The target is a bacterial DUF1579 domain-containing protein: MNLFTAIRPMRLWLFLALFGLAGPAWSGSANDFDFWLGQWNLTWGSDGQATNQVSRILDEQVILEQFDARPGDQLAGMSVTVYDAKADQWKQTWVDNTGAYLDFTGGLAPDGSMELFRPAQTAEGQPMLQRMVWYNIRPNSLDWNWERSTDGGASWQTVWKIHYERQPDGR

The starting design is a 64-residue minibinder: MKEEIIQILKEIEVILSNIFGLEFLKAKRKIKDPKEKEKLKKEFKEFKKDFKEFFKELIEEVKK

Co-folded model of the target and the binder:
């Protein structure tokens, strides 16, 4: 008996049916990250501090982030973020002074939160997803979480929680 | 040979599990209706169960 012949068509059909459901669709736009533009003071925990400078570059097509938690923390990094209109998807690449190179995809949810995701693995080599989520978005403040999921995105554990306050100049 | 095949299958399972999770999150983000969103979540949960069982059976066949 060929196990792949007996099982594969039914399970593949269920997968295709899952992603074939149609209904009123939510879509993003190139302005979905406009709330993030500007210069920010970041805080976390009792004494965590950083700055984040977020601007549009390359004919307004790319969002540049410049993050710096030094000297209190050692981490400094940057990202570039673009909207792929054909895929209706935001994409970001993050790099930093530990040599990290992380790629994310995601977008704005109907509830007003912004989410970006990447695939990863646990220390034991099991599947894991990671996400950034921007929420509680107001003109001069927002919250941001770094989170992980070991159940395919059904539930999330917060690993790092950062509060953003826009700098007094607003830029 | 068997150990190498089992390791390859486990690596494929991890990669596909993450791909399915990302596609689920993409589909969920595009759904505005809470009832349809909850339906998608339940269907994905059942799919993950079937997918995990499939790979478990496959690995057990290779061990024989």
């Amino acid at each position: 008996m060929n196990l792949f012949t007996a099982i594969r068509p039914m399970r593949l059909w269920l997968f295709l049916a899952l992603f074939g459901l149609a209904g009123p669709a939510w879509s993003g736009s190139a302005n979905d990250f406009d709330f993030w533009l500007g210069q920010w003071n970041l805080t976390w925990g009792s004494d965590g501090q950083a700055t984040n400078q977020v601007s549009r570059i390359l004919d307004e097509q790319v969002i540049l982030e410049q993050f710096d938690a030094r000297p209190g923390d050692q981490l400094a990094g940057m990202s570039v973020t673009v909207y792929d209109a054909k895929a209706d998807q935001w994409k970001q690449t993050w790099v930093d002074n530990t040599g990290a190179y992380l790629d994310f995809t995601g977008g704005l949810a109907p509830d007003g939160s912004m989410e970006l995701f990447r695939p990863a693995q646990t220390a034991e080599g099991q599947p894991m997803l990671q996400r950034m989520v921007w929420y509680n978005i107001r003109p001069n403040s927002l919250d941001w979480n770094w989170e992980r999921s070991t159940d395919g995105g059904a539930s999330w554990q917060t690993v790092w929680k950062i509060h953003y306050e826009r700098q007094p100049d607003g830029r | 040979m068997k150990e190498e095949i089992i390791q390859i299958l486990k690596e494929i399972e991890v990669i596909l599990s993450n791909i399915f999770g990302l596609e689920f999150l993409k589909a969920k983000r595009k759904i505005k209706d809470p009832k349809e969103k909850e339906k998608l979540k339940k269907e994905f949960k059942e799919f993950k169960k079937d997918f995990k069982e499939f790979f478990k059976e496959l690995i057990e066949e290779v061990k024989k």

The binder has two helices. The first lies across the target's strands, meeting hydrophobic side chains such as the target's Phe117, Pro119, Leu129 and Trp156. The second reaches the target's loop around Gly152 and its helical N-terminal region. All structures and outcomes here are computed predictions, and none has been measured in the lab.

Each candidate modifies the parent sequence, meaning the best design so far. Residues belong to the binder unless identified as the target's.

Candidate 1 changes glutamate 23 to phenylalanine and phenylalanine 24 to tyrosine, both in the first helix. Glu23 rests against the target's Phe19, while Phe24 grazes the target's Phe19, Gly152 and Gly153. The result is a predicted gain, and this becomes the parent sequence. Phe23 finds no steady partner, Tyr24 skims the target's Gly152 loop, and Lys26 gains a hydrogen bond to the backbone of the target's Ala87. Removing a charge beside a greasy stretch of the target may help, but neither change can be credited alone.

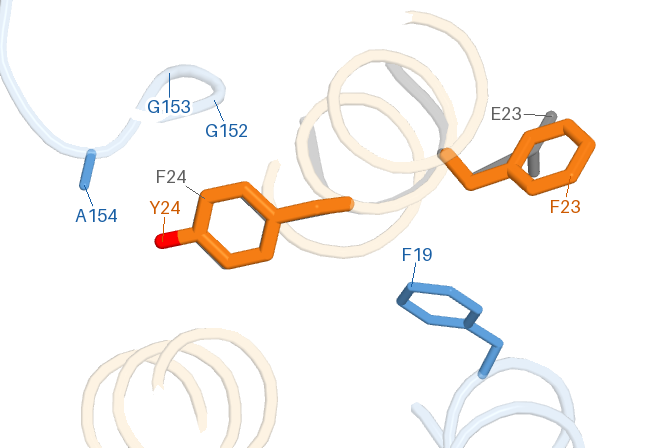
Glutamate 23 to phenylalanine and phenylalanine 24 to tyrosine, with old side chains in gray, new ones in orange, and the target's Phe19, Gly152, Gly153 and Ala154 in blue. Only one of the repeated predictions is pictured each time, with dashes for its possible hydrogen bonds; the discussion ignores those that don't recur across predictions.

Candidate 2 changes valine 14 to methionine, leucine 25 to valine and lysine 49 to tyrosine. Val14 touches the target's Gln121, Gln126 and Pro127, Leu25 nestles against the target's Phe117, Gly153 and Trp156, and Lys49 has no steady partner. This is expected to be a much weaker binder. Met14 keeps the same neighbors and Tyr49 stays free, but Val25 no longer reaches the target's Trp156. The shorter side chain may leave that aromatic patch underfilled.

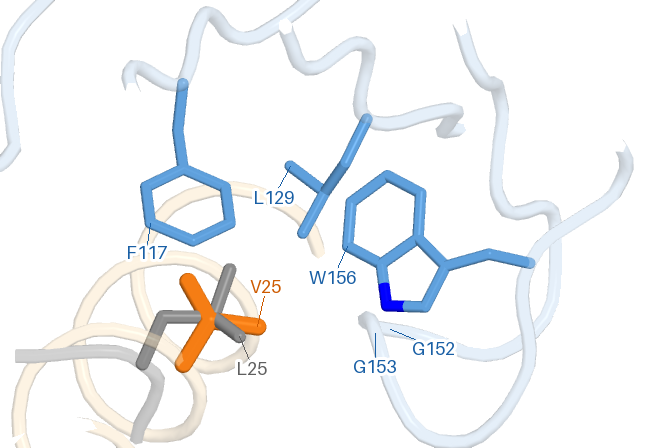
Leucine 25 to valine, beside the target's Phe117, Gly153 and Trp156.

Candidate 3 combines valine 14 to phenylalanine, leucine 25 to methionine and lysine 30 to tyrosine. Val14 and Leu25 make the contacts just described, and Lys30 forms a salt bridge with the target's Asp88. The predicted loss is large. The binder cannot be placed reliably, so there are no new contacts to interpret. Extra bulk at 14, a different shape at 25 and the missing charge pair could all contribute.

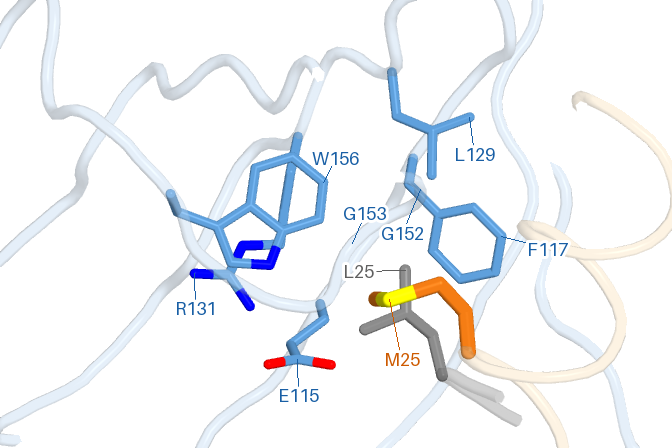
Leucine 25 to methionine, with the target's Phe117, Leu129 and Trp156.

Candidate 4 changes tyrosine 24 to threonine and aspartate 50 to glutamate. Tyr24 brushes the target's Gly152 loop, and Asp50, in the second helix, has no lasting contact in this parent. The pair is predicted to be severely damaging, leaving no dependable binding arrangement. Such light contacts do not explain the result, though threonine's low helix propensity might matter.

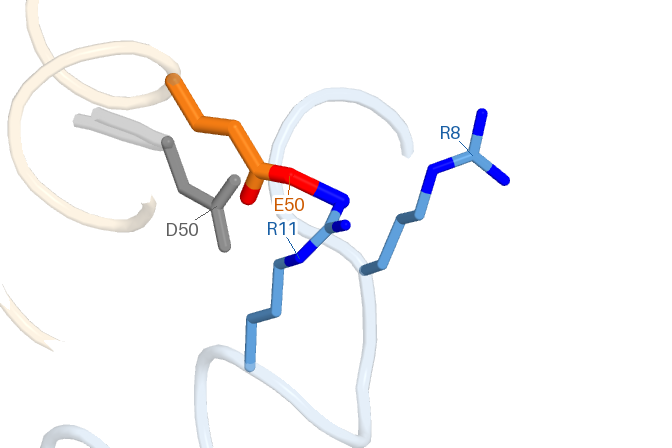
Aspartate 50 to glutamate, near the target's Arg8 and Arg11.

Candidate 5 changes alanine 27 to valine and lysine 30 to arginine. Ala27 has no steady partner here, while Lys30 pairs with the target's Asp88. The changes are predicted to be tolerated, with no clear gain, so the parent sequence stays. Val27 meets the target's Phe19. Arg30 keeps the salt bridge, and its backbone hydrogen-bonds to that of the target's Trp26, while Lys26 loses its hydrogen bond. These differences may roughly cancel.

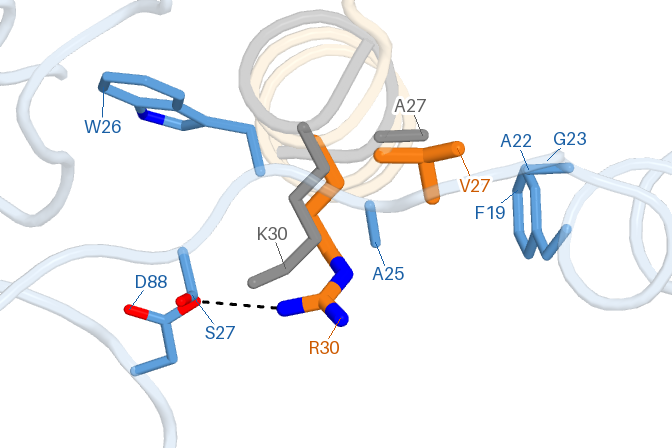
Lysine 30 to arginine and alanine 27 to valine, with the target's Phe19, Trp26 and Asp88.

Candidate 6 changes lysine 32 to arginine and aspartate 50 to asparagine. Lys32, in the loop between the helices, lies against the target's Trp26 and Pro110, and Asp50 is unengaged. Predicted binding is about the same, and neither change is kept. Arg32 has the same partners, Asn50 grazes the target's Met10, and Phe54 meets the target's Ala6. One long, positive side chain seems to serve as well as another at 32.

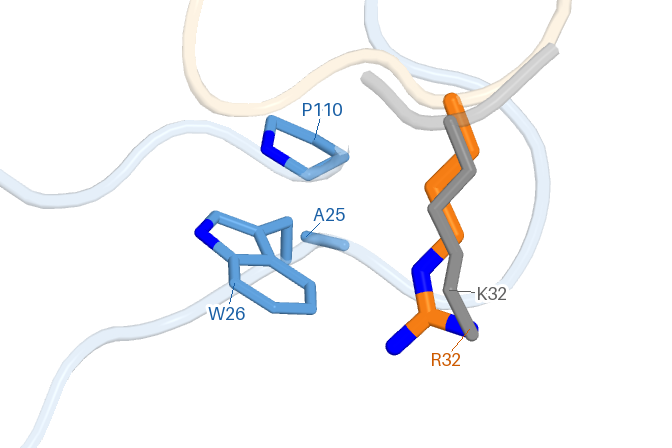
Lysine 32 to arginine, beside the target's Ala25, Trp26 and Pro110.

Candidate 7 changes asparagine 18 to tyrosine, glycine 21 to glutamate and glutamate 57 to phenylalanine. Asn18 sits against the target's Pro119, Pro127 and Leu129 and hydrogen-bonds to the target's backbone at Ala120 and Met128. Gly21 lightly contacts the target's Leu129 and Gly152, and Glu57 has no regular contact. A large predicted loss follows, with no trustworthy placement of the binder. Tyrosine probably cannot reproduce the small amide's hydrogen bonds, and glutamate may crowd the space glycine leaves open.

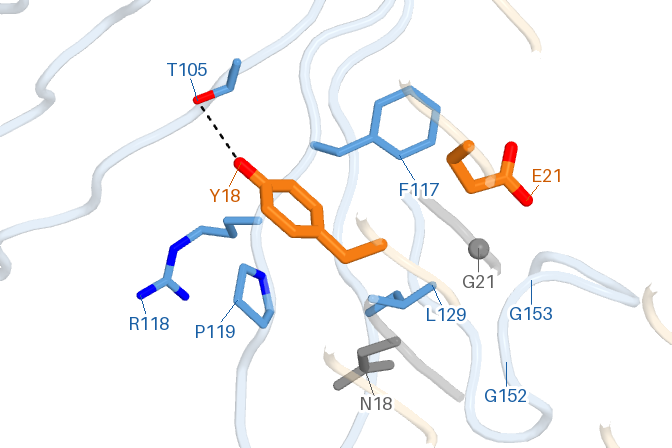
Asparagine 18 to tyrosine and glycine 21 to glutamate, with the target's Pro119, Leu129 and Gly152.

Candidate 8 changes leucine 25 to isoleucine and glutamate 43 to lysine. Leu25 occupies the target's aromatic patch, while Glu43 makes no steady contact. This is expected to be a far weaker binder. Ile25 keeps leucine's partners and Lys43 grazes the target's Phe15, but Leu22 loses the target's Pro119, and the hydrogen bonds of Lys26 and Arg29 break or move. Isoleucine branches closer to the backbone, which may alter how the helix sits.

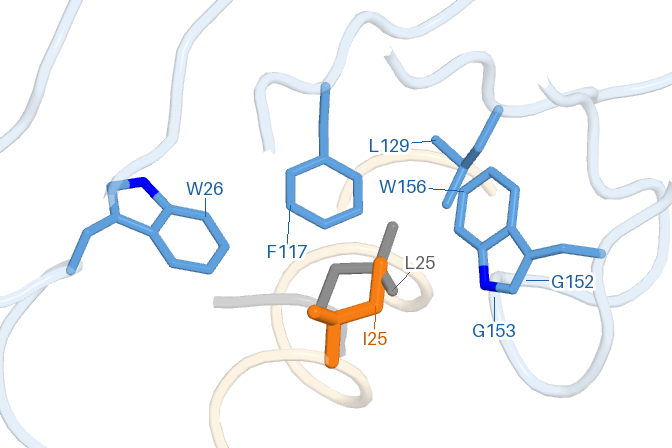
Leucine 25 to isoleucine, beside the target's Phe117, Gly153 and Trp156.

Candidate 9 brings together valine 14 to glutamine, asparagine 18 to histidine and tyrosine 24 to phenylalanine. Val14 and Asn18 both touch the target's Pro127, with Asn18 also bonding to the target's backbone, and Tyr24 skims the target's Gly152 loop. The set is predicted to be highly damaging, and no reliable complex emerges. The starting design docks with Phe24, so suspicion falls more on the other changes, particularly the loss of asparagine's hydrogen-bonding geometry.

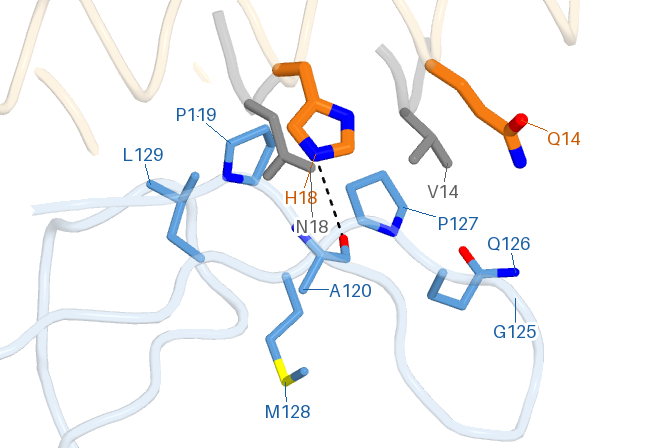
Asparagine 18 to histidine and valine 14 to glutamine, with the target's Ala120, Pro127 and Met128.

Candidate 10 changes alanine 27 to valine, lysine 30 to arginine and phenylalanine 44 to histidine. Ala27 is unengaged, Lys30 pairs with the target's Asp88, and Phe44, in the second helix, leans on the target's Gly152. The combination is predicted to be advantageous and becomes the parent sequence.

His44 touches the target's Trp13 and hydrogen-bonds to the target's backbone at Gly152. Val27 meets the target's Ala17, while Arg30 keeps the salt bridge and engages the target's Leu21, Ala25 and Trp26. Lys41 and Lys45 both reach the target's Ala154. Candidate 5 makes the other two changes without benefit, so His44 makes the difference in this setting, probably because its ring can both pack and form a hydrogen bond that phenylalanine cannot.

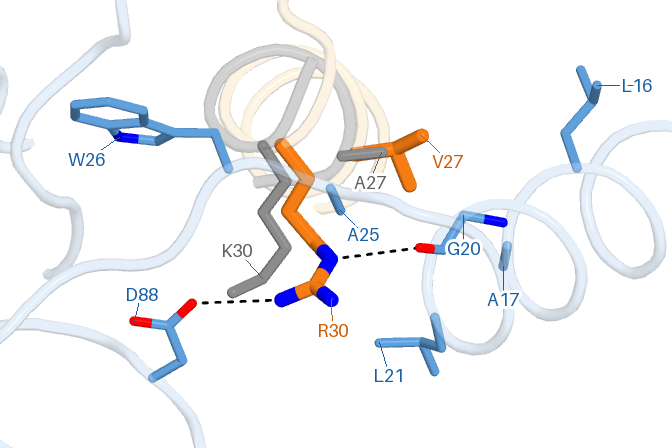
Lysine 30 to arginine and alanine 27 to valine, with the target's Ala17, Leu21, Trp26 and Asp88.

Candidate 11 changes isoleucine 15 to serine, lysine 35 to glutamate and lysine 52 to phenylalanine. None of the old residues consistently touches the target. The outcome is a predicted loss. The replacements make no steady contact either, although Lys26 loses its hydrogen bond and Arg30 leaves the target's Ala25. The cause may be indirect, through the binder's own packing or its overall charge.

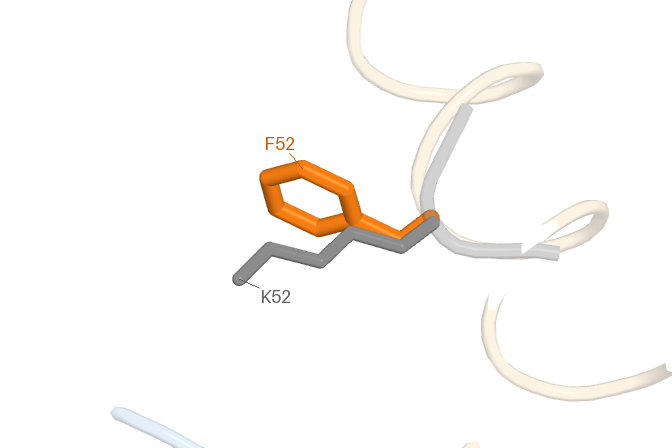
Lysine 52 to phenylalanine, with no target residue close enough to be drawn.

Candidate 12 changes phenylalanine 23 to threonine, tyrosine 24 to phenylalanine and isoleucine 31 to methionine. In this parent, Phe23 rests on the target's Trp13 and Ala17, Tyr24 lies against the target's Gly153, and Ile31 grazes the target's Pro110. The predicted loss is steep, and the binder's position becomes uncertain. Threonine would cover less of the target's hydrophobic helix, though the other changes may share the responsibility.

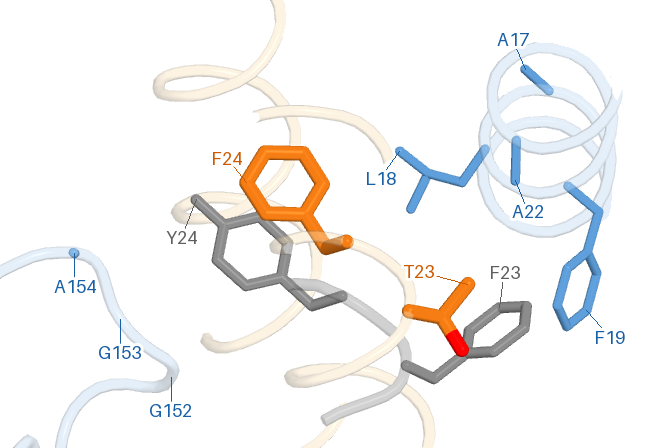
Tyrosine 24 to phenylalanine and phenylalanine 23 to threonine, near the target's Ala17, Phe19 and Gly153.

Candidate 13 changes lysine 35 to glutamate and lysine 41 to glutamine. Of the two lysines, only Lys41 has a steady partner, the target's Ala154. This is expected to be a weaker binder. Gln41 lets go, and Tyr24 and Lys45 also lose their hold on the same target loop. That loosening may explain the result, but Glu35 also appears in candidate 11, so reduced positive charge is another possibility.

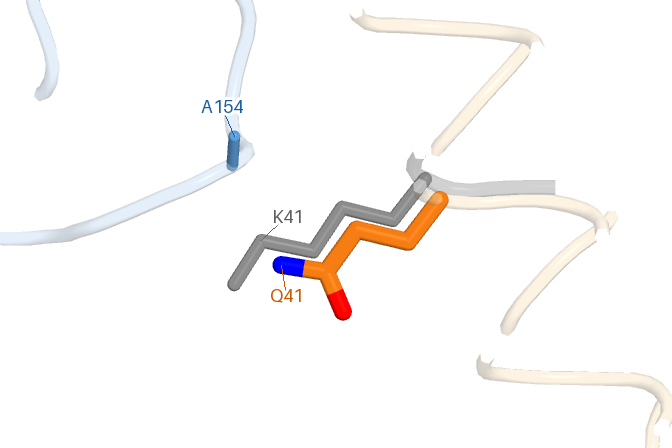
Lysine 41 to glutamine, near the target's Ala154.

Candidate 14 changes arginine 29 to histidine, phenylalanine 47 to glutamate and phenylalanine 54 to tyrosine. Arg29 runs along the target's Gly106 to Leu108 and hydrogen-bonds to the target's backbone at Asp88. Phe47 touches the target's Met10 and Trp13, and Phe54 the target's Ala6. These changes are predicted to be damaging. The binder shifts, with His29 hydrogen-bonding to the target's Glu115, Glu47 pairing with the target's Arg11, and Tyr54 disengaged. The new polar interactions apparently do not repay the lost hydrophobic contacts and backbone bonds.

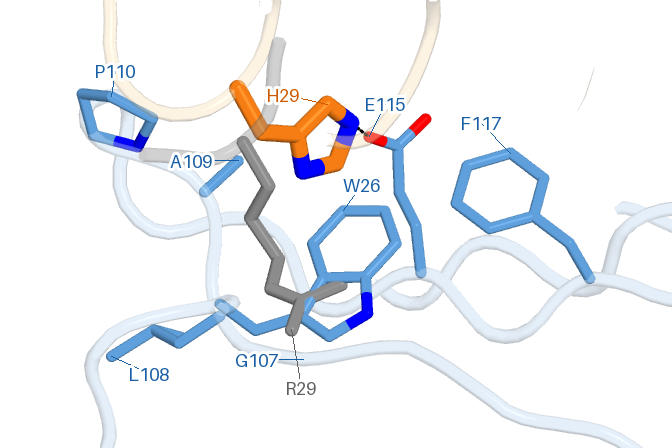
Arginine 29 to histidine, with the target's Trp26, Ala109, Glu115 and Phe117.

Candidate 15 changes leucine 25 to methionine and lysine 48 to isoleucine. Leu25 sits on the aromatic patch, and Lys48 lies along the target's Asp151 and Gly152. The pair gives a predicted loss. Both replacements keep those neighbors, but Lys26 loses its hydrogen bond and Lys28 approaches the target's Arg131, a like charge. Methionine may seat the helix differently, and isoleucine removes a possibly useful positive charge beside an aspartate.

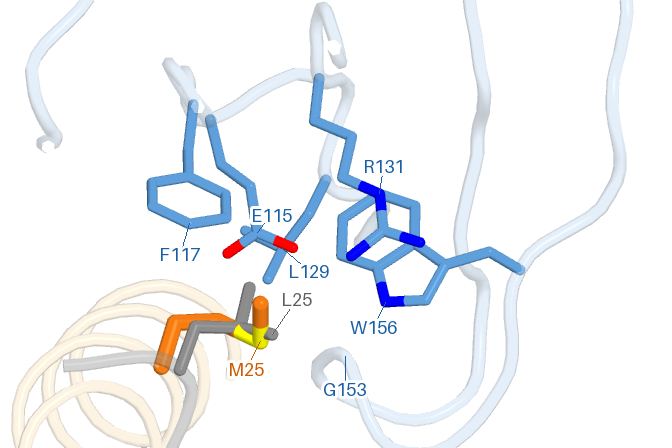
Leucine 25 to methionine, with the target's Phe117, Arg131 and Trp156.

Candidate 16 changes arginine 29 to leucine and glutamate 43 to lysine. Arg29 has its strand contacts and backbone hydrogen bond, while Glu43 brushes the target's Trp13 and Leu16. This is predicted to be tolerated, and the parent sequence is retained. Leu29 covers the target's Gly106, Gly107, Ala109 and Phe117, and Lys43 grazes the target's Ala17. Hydrophobic packing may compensate for arginine's hydrogen bond. The tolerance of Lys43 also points toward Ile25 as the trouble in candidate 8, although the parents differ.

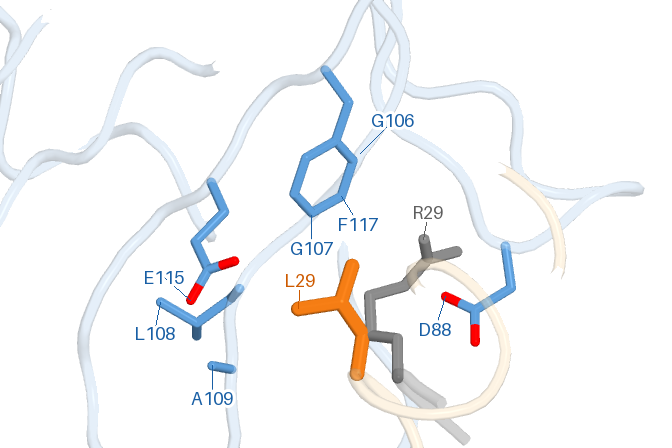
Arginine 29 to leucine, beside the target's Gly106, Gly107, Ala109 and Phe117.

Candidate 17 changes leucine 25 to asparagine, arginine 30 to glutamine and aspartate 50 to tyrosine. Leu25 fills the aromatic patch, Arg30 links the target's Asp88 with its Trp26 region, and Asp50 touches the target's Pro9. A much weaker binder is expected. Asn25 retains only the target's Phe117, Gln30 has no steady contact, and Tyr50 meets the target's Ala6. A polar group on a hydrophobic patch and a missing salt bridge are both plausible causes.

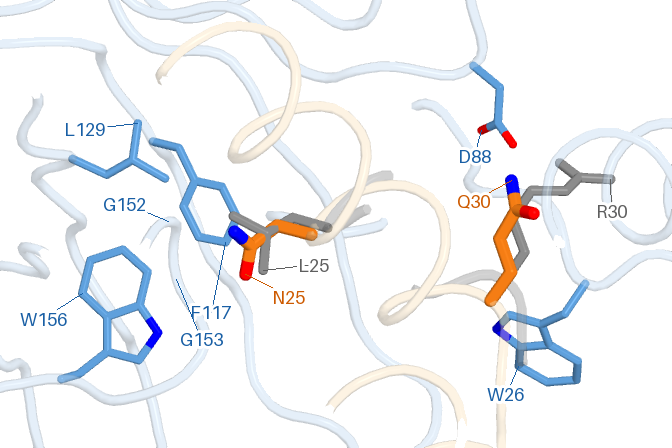
Leucine 25 to asparagine and arginine 30 to glutamine, with the target's Trp26, Asp88, Phe117 and Trp156.

The best design overall is candidate 10, which is expected to be a much stronger binder than the starting design and has a confidently predicted interface. It carries Phe23 and Tyr24 from candidate 1, plus Val27, Arg30 and His44.

Its sequence is: MKEEIIQILKEIEVILSNIFGLFYLKVKRRIKDPKEKEKLKKEHKEFKKDFKEFFKELIEEVKK

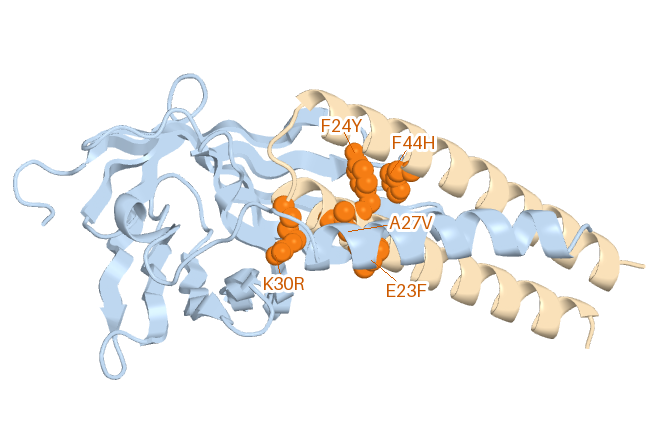
The whole final complex, with the target in pale blue, the binder in pale orange, and side chains that differ from the start as orange spheres.

Against this target, the predictions favor a first helix that fits the strands closely. That means a small amide, Asn18, bonding to the target's backbone, hydrophobic Val14 and Leu22 on either side, and Leu25 against the target's Phe117 and Trp156. Every candidate replacing Val14, Asn18 or Leu25 is a predicted loss, though each includes other changes. Farther along, the favored design has aromatic rings at 23 and 24 and a positive side chain at 30 for the target's Asp88. There is more latitude at 29, which accepts arginine or leucine, and at 32, which accepts lysine or arginine.

On the second helix, the predictions favor histidine at 44 to bond to the target's Gly152 loop, lysines at 41, 45 and 48 alongside that loop, and phenylalanines at 47 and 54 against the target's N-terminal helical region. They argue against bulky rings at 18, shorter, polar or differently shaped side chains at 25, and removing the positive charge at 30. They also advise care away from the interface, since changes there can bring a predicted loss without touching the target.